The target is UPF0336 protein TWT_721 from Tropheryma whipplei.

Target sequence: MTQKVEFPPRHVTEEKLMEFARAVHTQNKIYHSTAAATSSGYPGLVAVPTFGAVWVGQILEYIISSDLNIDYSHIVHGEQHFLYKRPIFAGDILRPILRIKRDRAFGNARQIVLEVTLLSEGSNDDVLVMTITLIVRGKA

Starting binder sequence: GKELGILKIRVEFPGQPTFSITAIVEVGREKLLANFEKVISNKEVVEKLDELAEKYLDNYKKEN

Here is the predicted structure of the unmutated complex.
Amino acid sequence: MTQKVEFPPRHVTEEKLMEFARAVHTQNKIYHSTAAATSSGYPGLVAVPTFGAVWVGQILEYIISSDLNIDYSHIVHGEQHFLYKRPIFAGDILRPILRIKRDRAFGNARQIVLEVTLLSEGSNDDVLVMTITLIVRGKA
Amino acid sequence: GKELGILKIRVEFPGQPTFSITAIVEVGREKLLANFEKVISNKEVVEKLDELAEKYLDNYKKEN
Repeated sequence: MTQKVEFPPRHVTEEKLMEFARAVHTQNKIYHSTAAATSSGYPGLVAVPTFGAVWVGQILEYIISSDLNIDYSHIVHGEQHFLYKRPIFAGDILRPILRIKRDRAFGNARQIVLEVTLLSEGSNDDVLVMTITLIVRGKA
Repeated sequence: GKELGILKIRVEFPGQPTFSITAIVEVGREKLLANFEKVISNKEVVEKLDELAEKYLDNYKKEN
């Protein structure tokens, strides 16, 4: 496994943003209506702050399918951090870059820290930096 | 018996306080996504994040 893994860019569509907003039961109209978002002065429909969850699922499946020699029966998603550099809007095309920041023993456990950076396709500006911390407890 | 663990979620916007929430979750491969999705869809979590995000979004549009 390389230090850095790049994934194909994803187009952030209005349909996906609205679907996510409904699923998490947000009330603010800027997440549900493009007209409401543009009337409020945004360039388009706005993503709910936890929308990065879409990529978290993809990354977790990738890690589980990889050959990291992990006993996944004792794994927990210990920490999730979303660090925004700017909002996500419909029309964004975001390219994820995964790095394994740490993979170390921690007492009778293994800590794996993943960093996932979403880059804006074209400009390559950072949009969202996520940190995923996995704790794998020791075997009995 | 069920093995329990902790999931801490933090959301950070420039110029705003960091939002943080801690939940007790079940350990195991099959629970990873379900635990995460349950926490981020909690009504109080969503409402507090929206308040914080709205302030950040207002500042963003004034500067951009």

Every structure described here, and every gain, loss or tie, is a computed estimate rather than a measurement.

## Candidate 1: R29L

The swap R29L, in the binder's first helix, scores about level with the starting design, our first parent. Leucine rests against target I64 and Y72 as arginine does, although the backbone hydrogen bond to Y72 is lost. Nonpolar contact, which arginine's long stem also offers, seems to matter more here than charge.

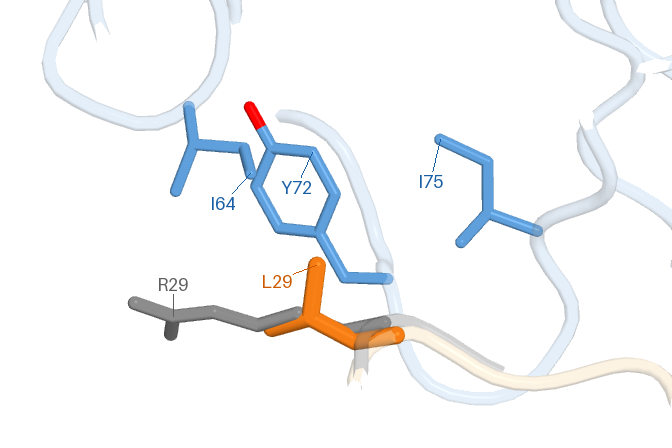
R29L, with the old side chain in gray, the new one in orange, and target I64, Y72 and I75 in blue. In every panel, a dashed line is a polar contact in that particular model; only those that persist from model to model count as bonds in the text.

## Candidate 2: D58I

D58I, in the second helix, leaves predicted binding essentially unchanged. Aspartate and isoleucine both only graze target Y42, so the added hydrophobic surface probably has little to bury itself against.

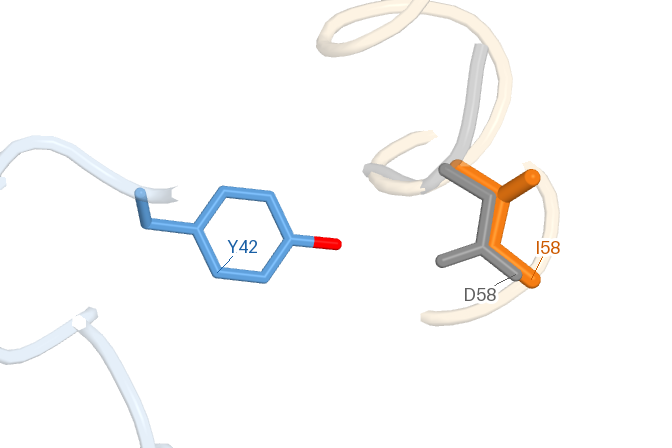
D58I beside target Y42.

## Candidate 3: R29F

With R29F, the modelled interface holds steady. Phenylalanine keeps the contacts with target I64 and Y72, including the backbone hydrogen bond. An aromatic ring fits but finds no new partner, and the parent keeps its arginine.

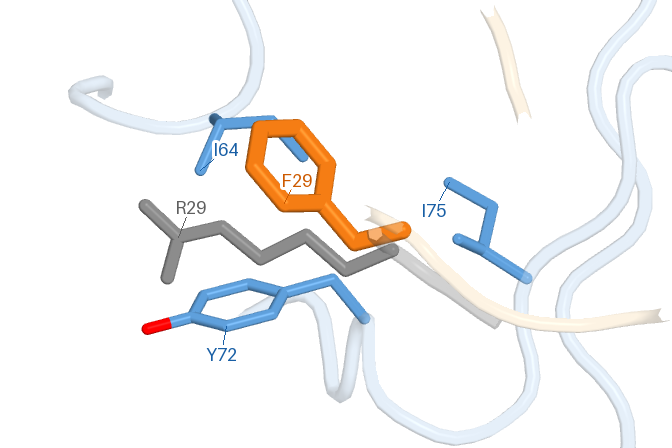
R29F with target I64, Y72 and I75.

## Candidate 4: K61R

K61R, near the end of the second helix, ties with the parent. Either residue donates a hydrogen bond to the backbone of target S40 and lies against G41 and Y42. The two long, basic side chains appear interchangeable here.

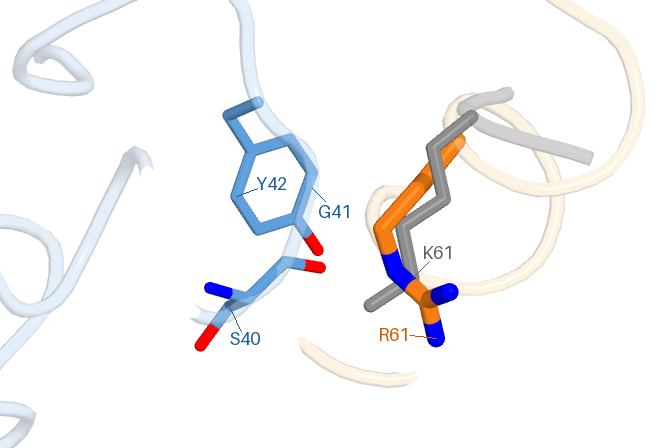
K61R near target S40, G41 and Y42.

## Candidate 5: R10K

R10K, in the binder's first strand, makes no appreciable difference to predicted binding. Lysine retains the salt bridge to target E79 and the backbone hydrogen bonds to Q80 and F82 that pair the binder's strand with the target's. Arginine's hydrogen bond to target H81 disappears, apparently at little cost.

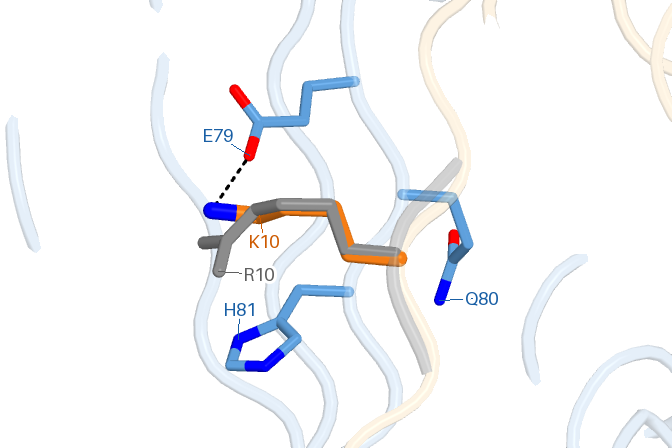
R10K opposite target E79, Q80 and H81.

## Candidate 6: F13L

With F13L, in the loop after the first strand, predicted binding is stronger. Phenylalanine touches target P49 and Y84, whereas leucine keeps only Y84. Nearby, binder E12 settles against target H81 and binder V11 leaves target Y84. A smaller side chain may let the loop sit more comfortably, but the contacts alone do not explain the gain. This candidate becomes the parent.

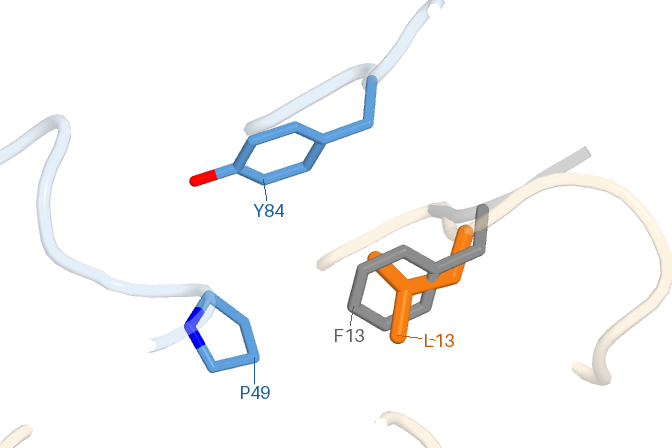
F13L with target P49 and Y84.

## Candidate 7: E37M

E37M, in the first helix, scores about the same as the new parent. Glutamate has no stable partner on the target, while methionine reaches target F20. A flexible, sulfur-containing side chain suits an aromatic neighbour, yet the contact brings no clear benefit here, and the parent stays.

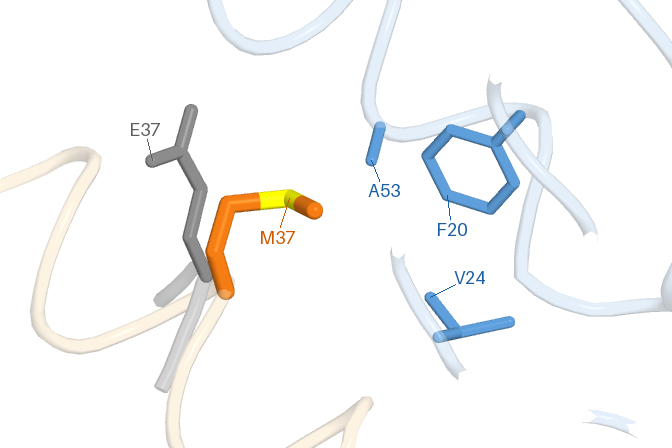
E37M among target F20, V24 and A53.

## Candidate 8: R29F

R29F, now on the parent carrying L13, is again neutral. Phenylalanine reproduces arginine's contacts with target I64 and Y72, backbone hydrogen bond included, which reinforces the view that this position needs no charge.

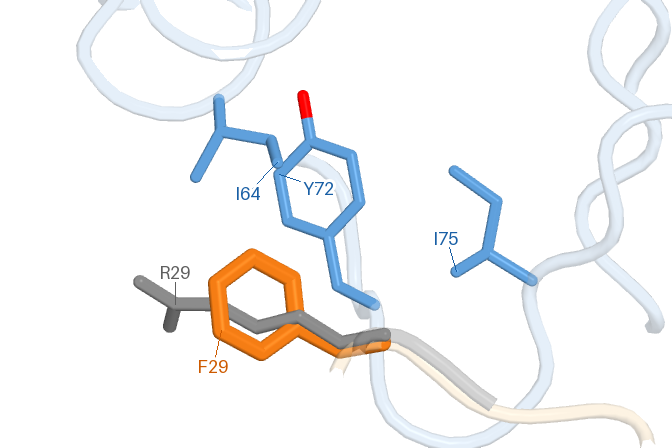
R29F alongside target I64, Y72 and I75.

## Candidate 9: R10Y, S41V and V46F

When R10Y, S41V and V46F are combined, the modelled interface deteriorates. On the strand, tyrosine preserves the backbone pairing but trades the salt bridge to target E79 for simple contact. In the first helix, position 41 shifts from target V24 to A23. In the second, phenylalanine at 46 extends beyond target V24 and T26 to V48 and P49.

Touching more of the target does not guarantee a better fit. The added bulk may crowd the interface, but no single swap can be blamed, and none is kept.

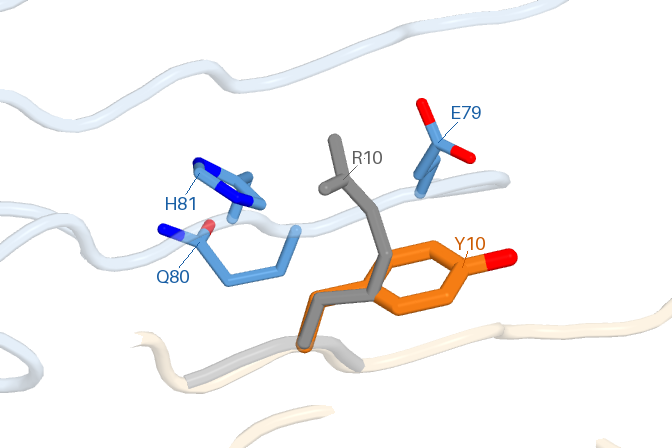
R10Y opposite target E79, Q80 and H81.

## Candidate 10: I6H

I6H, early in the first strand, leaves predicted binding where it was. Both residues merely brush target V76, H77 and G78, which probably explains why a more polar side chain matters so little.

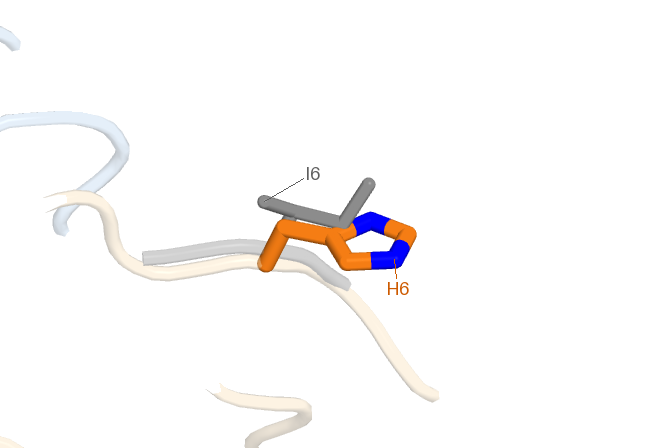
I6H, with no target residue near enough to be drawn.

## Candidate 11: E37M, Y56W and Y60W

Together, E37M, Y56W and Y60W score slightly above the parent. Methionine again meets target F20. In the second helix, tryptophan at 56 keeps target R86 and P87 and adds Y84, while tryptophan at 60 keeps target P87 and F89 and adds Y42 and P43.

Broad indole rings plausibly suit these target loops, where prolines and aromatic residues offer surfaces for stacking. The small gain belongs to the set, however, and all three swaps pass into the new parent.

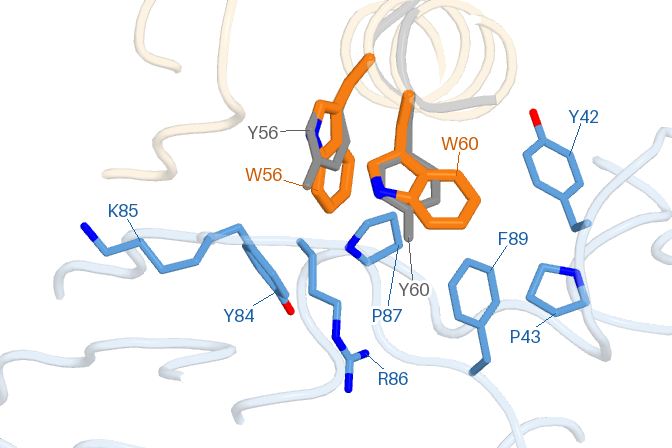
Y56W and Y60W with target Y42, P43, Y84, R86, P87 and F89.

## Candidate 12: W56Y

The reversal W56Y performs on a par with its parent. Tyrosine gives up target Y84 but still lies against R86 and P87. Tryptophan at 56 therefore seems dispensable when binder M37 and W60 are present, though it remains in the parent.

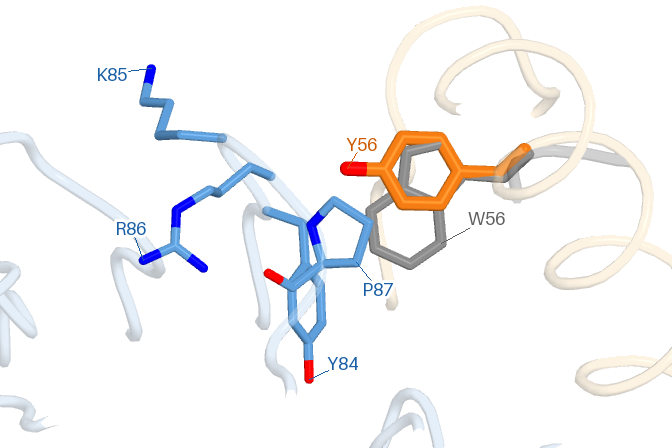
W56Y beside target Y84, K85, R86 and P87.

## Candidate 13: R10E, E12T and V46I

R10E, E12T and V46I jointly have no clear effect on predicted binding. Binder positions 10 and 12 keep their backbone hydrogen bonds to target Q80, F82 and Y84, and threonine still hydrogen bonds to target H81. Isoleucine at 46 touches target V24 as well as T26. Even a charge reversal is tolerated in this company, suggesting that the strand relies mainly on its backbone.

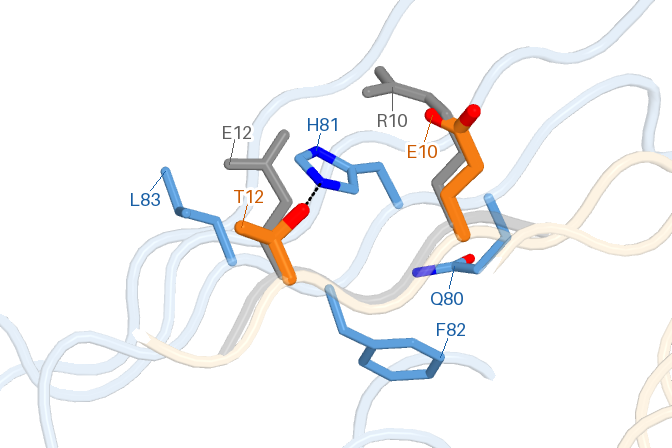
R10E and E12T along target Q80, H81, F82 and L83.

## Candidate 14: F36L

F36L, in the middle of the first helix, improves the modelled interface slightly. Leucine sits in the same pocket of target A53, V56, H77 and Q80 but no longer reaches F82. The smaller residue may fit more easily between the target's helix and strand, though no new contact accounts for the gain. The swap is carried forward.

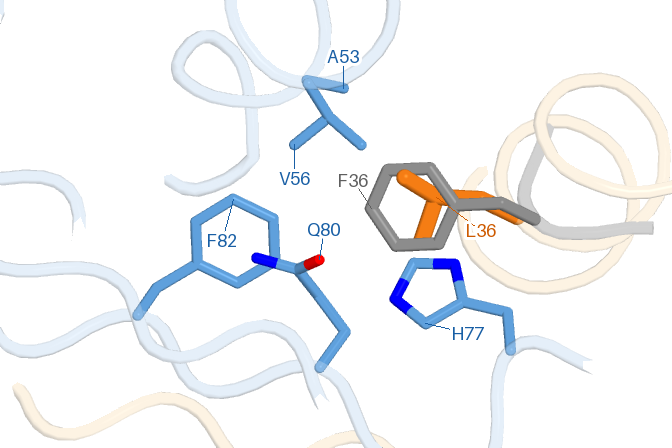
F36L among target A53, V56, H77, Q80 and F82.

## Candidate 15: W60F

After W60F, predicted binding is much the same. Phenylalanine holds on to target P87 and F89 and lets go of Y42 and P43. Tryptophan's extra reach thus appears optional, although the parent retains it.

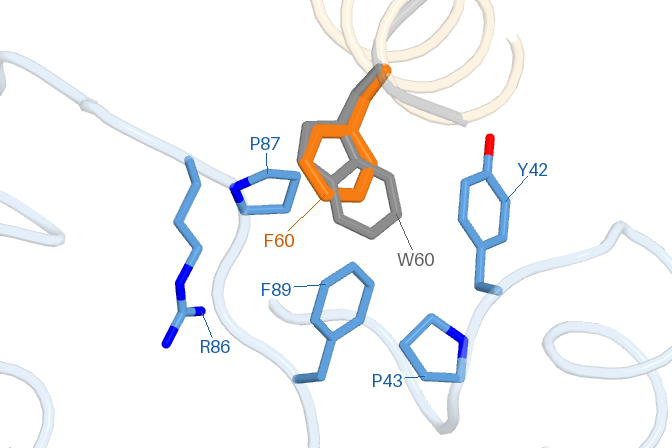
W60F with target Y42, P43, R86, P87 and F89.

## Candidate 16: E3R, L7F and E12T

The combination of E3R, L7F and E12T scores level with the parent. Near the binder's N-terminus, arginine still hydrogen bonds to target H74, but the salt bridge to target R137 gives way to neighbouring positive charges. Phenylalanine at 7 stays on target E79 and exchanges H77 for G78 and Q80, while threonine preserves the hydrogen bonds at 12.

Binder L4 also loses its backbone hydrogen bond to target R137, and binder I6 gains backbone pairing with target V76 and G78. These gains and losses may cancel.

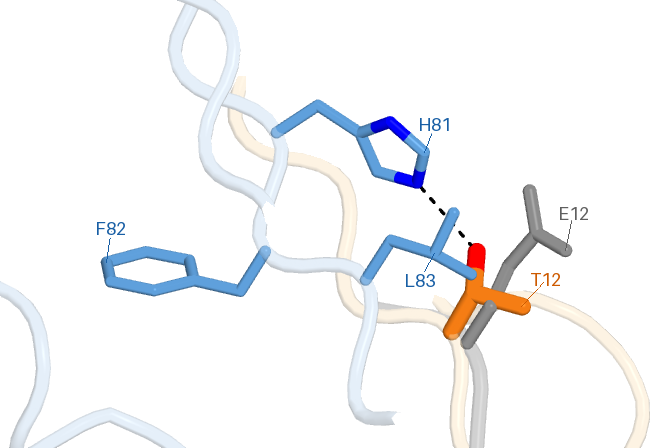
E12T opposite target H81, F82 and L83.

## Candidate 17: R10K

R10K, repeated on the current parent, gives another tie. As before, the salt bridge to target E79 and the backbone pairing survive, and the lost hydrogen bond to target H81 seems expendable.

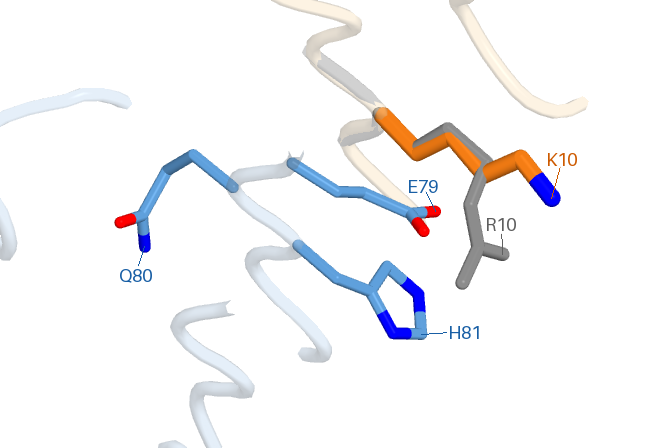
R10K beside target E79, Q80 and H81.

## Candidate 18: E12D

With E12D, the modelled interface neither improves nor deteriorates noticeably. The shorter acid no longer leans on target H81 but still hydrogen bonds to it, touches L83 and pairs with the backbone of F82 and Y84. Side-chain length seems secondary while those bonds persist.

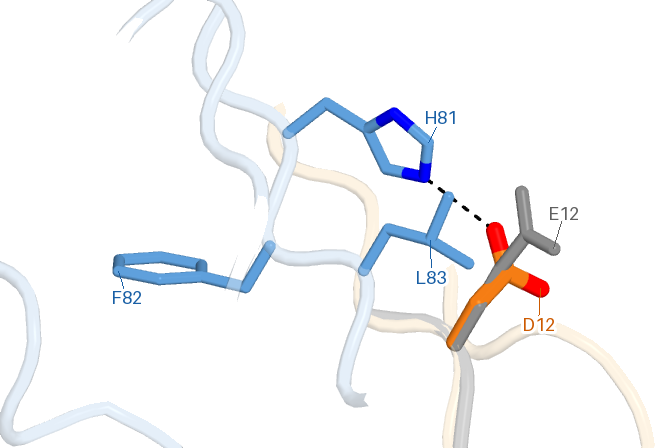
E12D with target H81, F82 and L83.

## Candidate 19: L33V

L33V, in the first helix, roughly matches the parent. Leucine lies over target G57, whereas the shorter valine only skims target G57 and L60. That contact apparently contributes little, and the parent is unchanged.

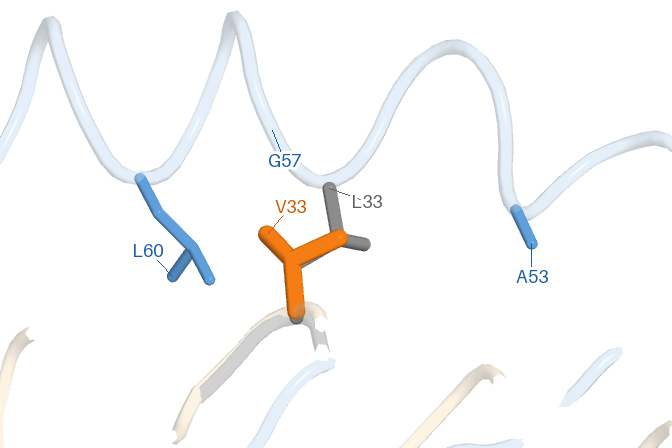
L33V near target A53, G57 and L60.

## The resulting design and what the target wants

The best design overall is candidate 14, which carries F13L, F36L, E37M, Y56W and Y60W. Its predicted binding is far stronger than that of the starting design.

Final binder sequence: GKELGILKIRVELPGQPTFSITAIVEVGREKLLANLMKVISNKEVVEKLDELAEKWLDNWKKEN

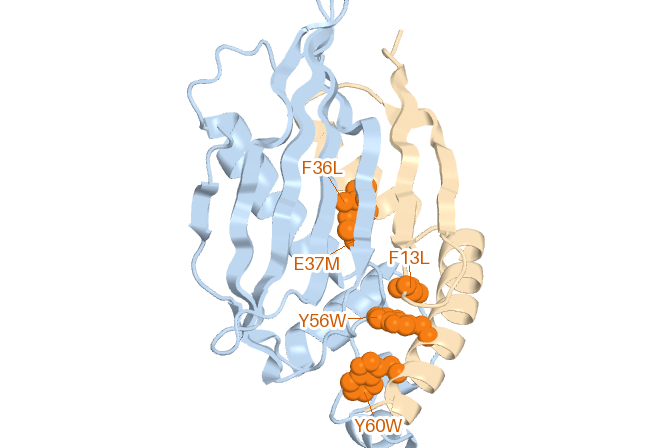
The final complex, with the target in pale blue, the binder in pale orange, and the side chains that differ from the start as orange spheres.

The predictions favor a binder whose strand pairs, through the backbone of positions 8, 10 and 12, with target G78, Q80, F82 and Y84. The side chains have some latitude: arginine or lysine serves at 10, and glutamate, aspartate or threonine at 12 can hydrogen bond to target H81.

Around this strand, they favor moderately sized hydrophobic residues. Leucine is preferred to phenylalanine at binder position 13, against target Y84, and slightly so at 36, against target A53, V56, H77 and Q80. Binder position 29 accepts arginine, leucine or phenylalanine against target I64 and Y72. Aromatic residues at binder 56 and 60 cover the loop around target P87. Tryptophans at both, together with binder M37 against target F20, give a small advantage, though neither tryptophan appears essential individually.

The predictions disfavor the bulkier combination of binder Y10, V41 and F46, and they offer no reward for the swaps tried at the fringe positions 6 and 58. Avoid adding size merely to touch more of the target: the only single swaps that strengthen predicted binding both make a side chain smaller.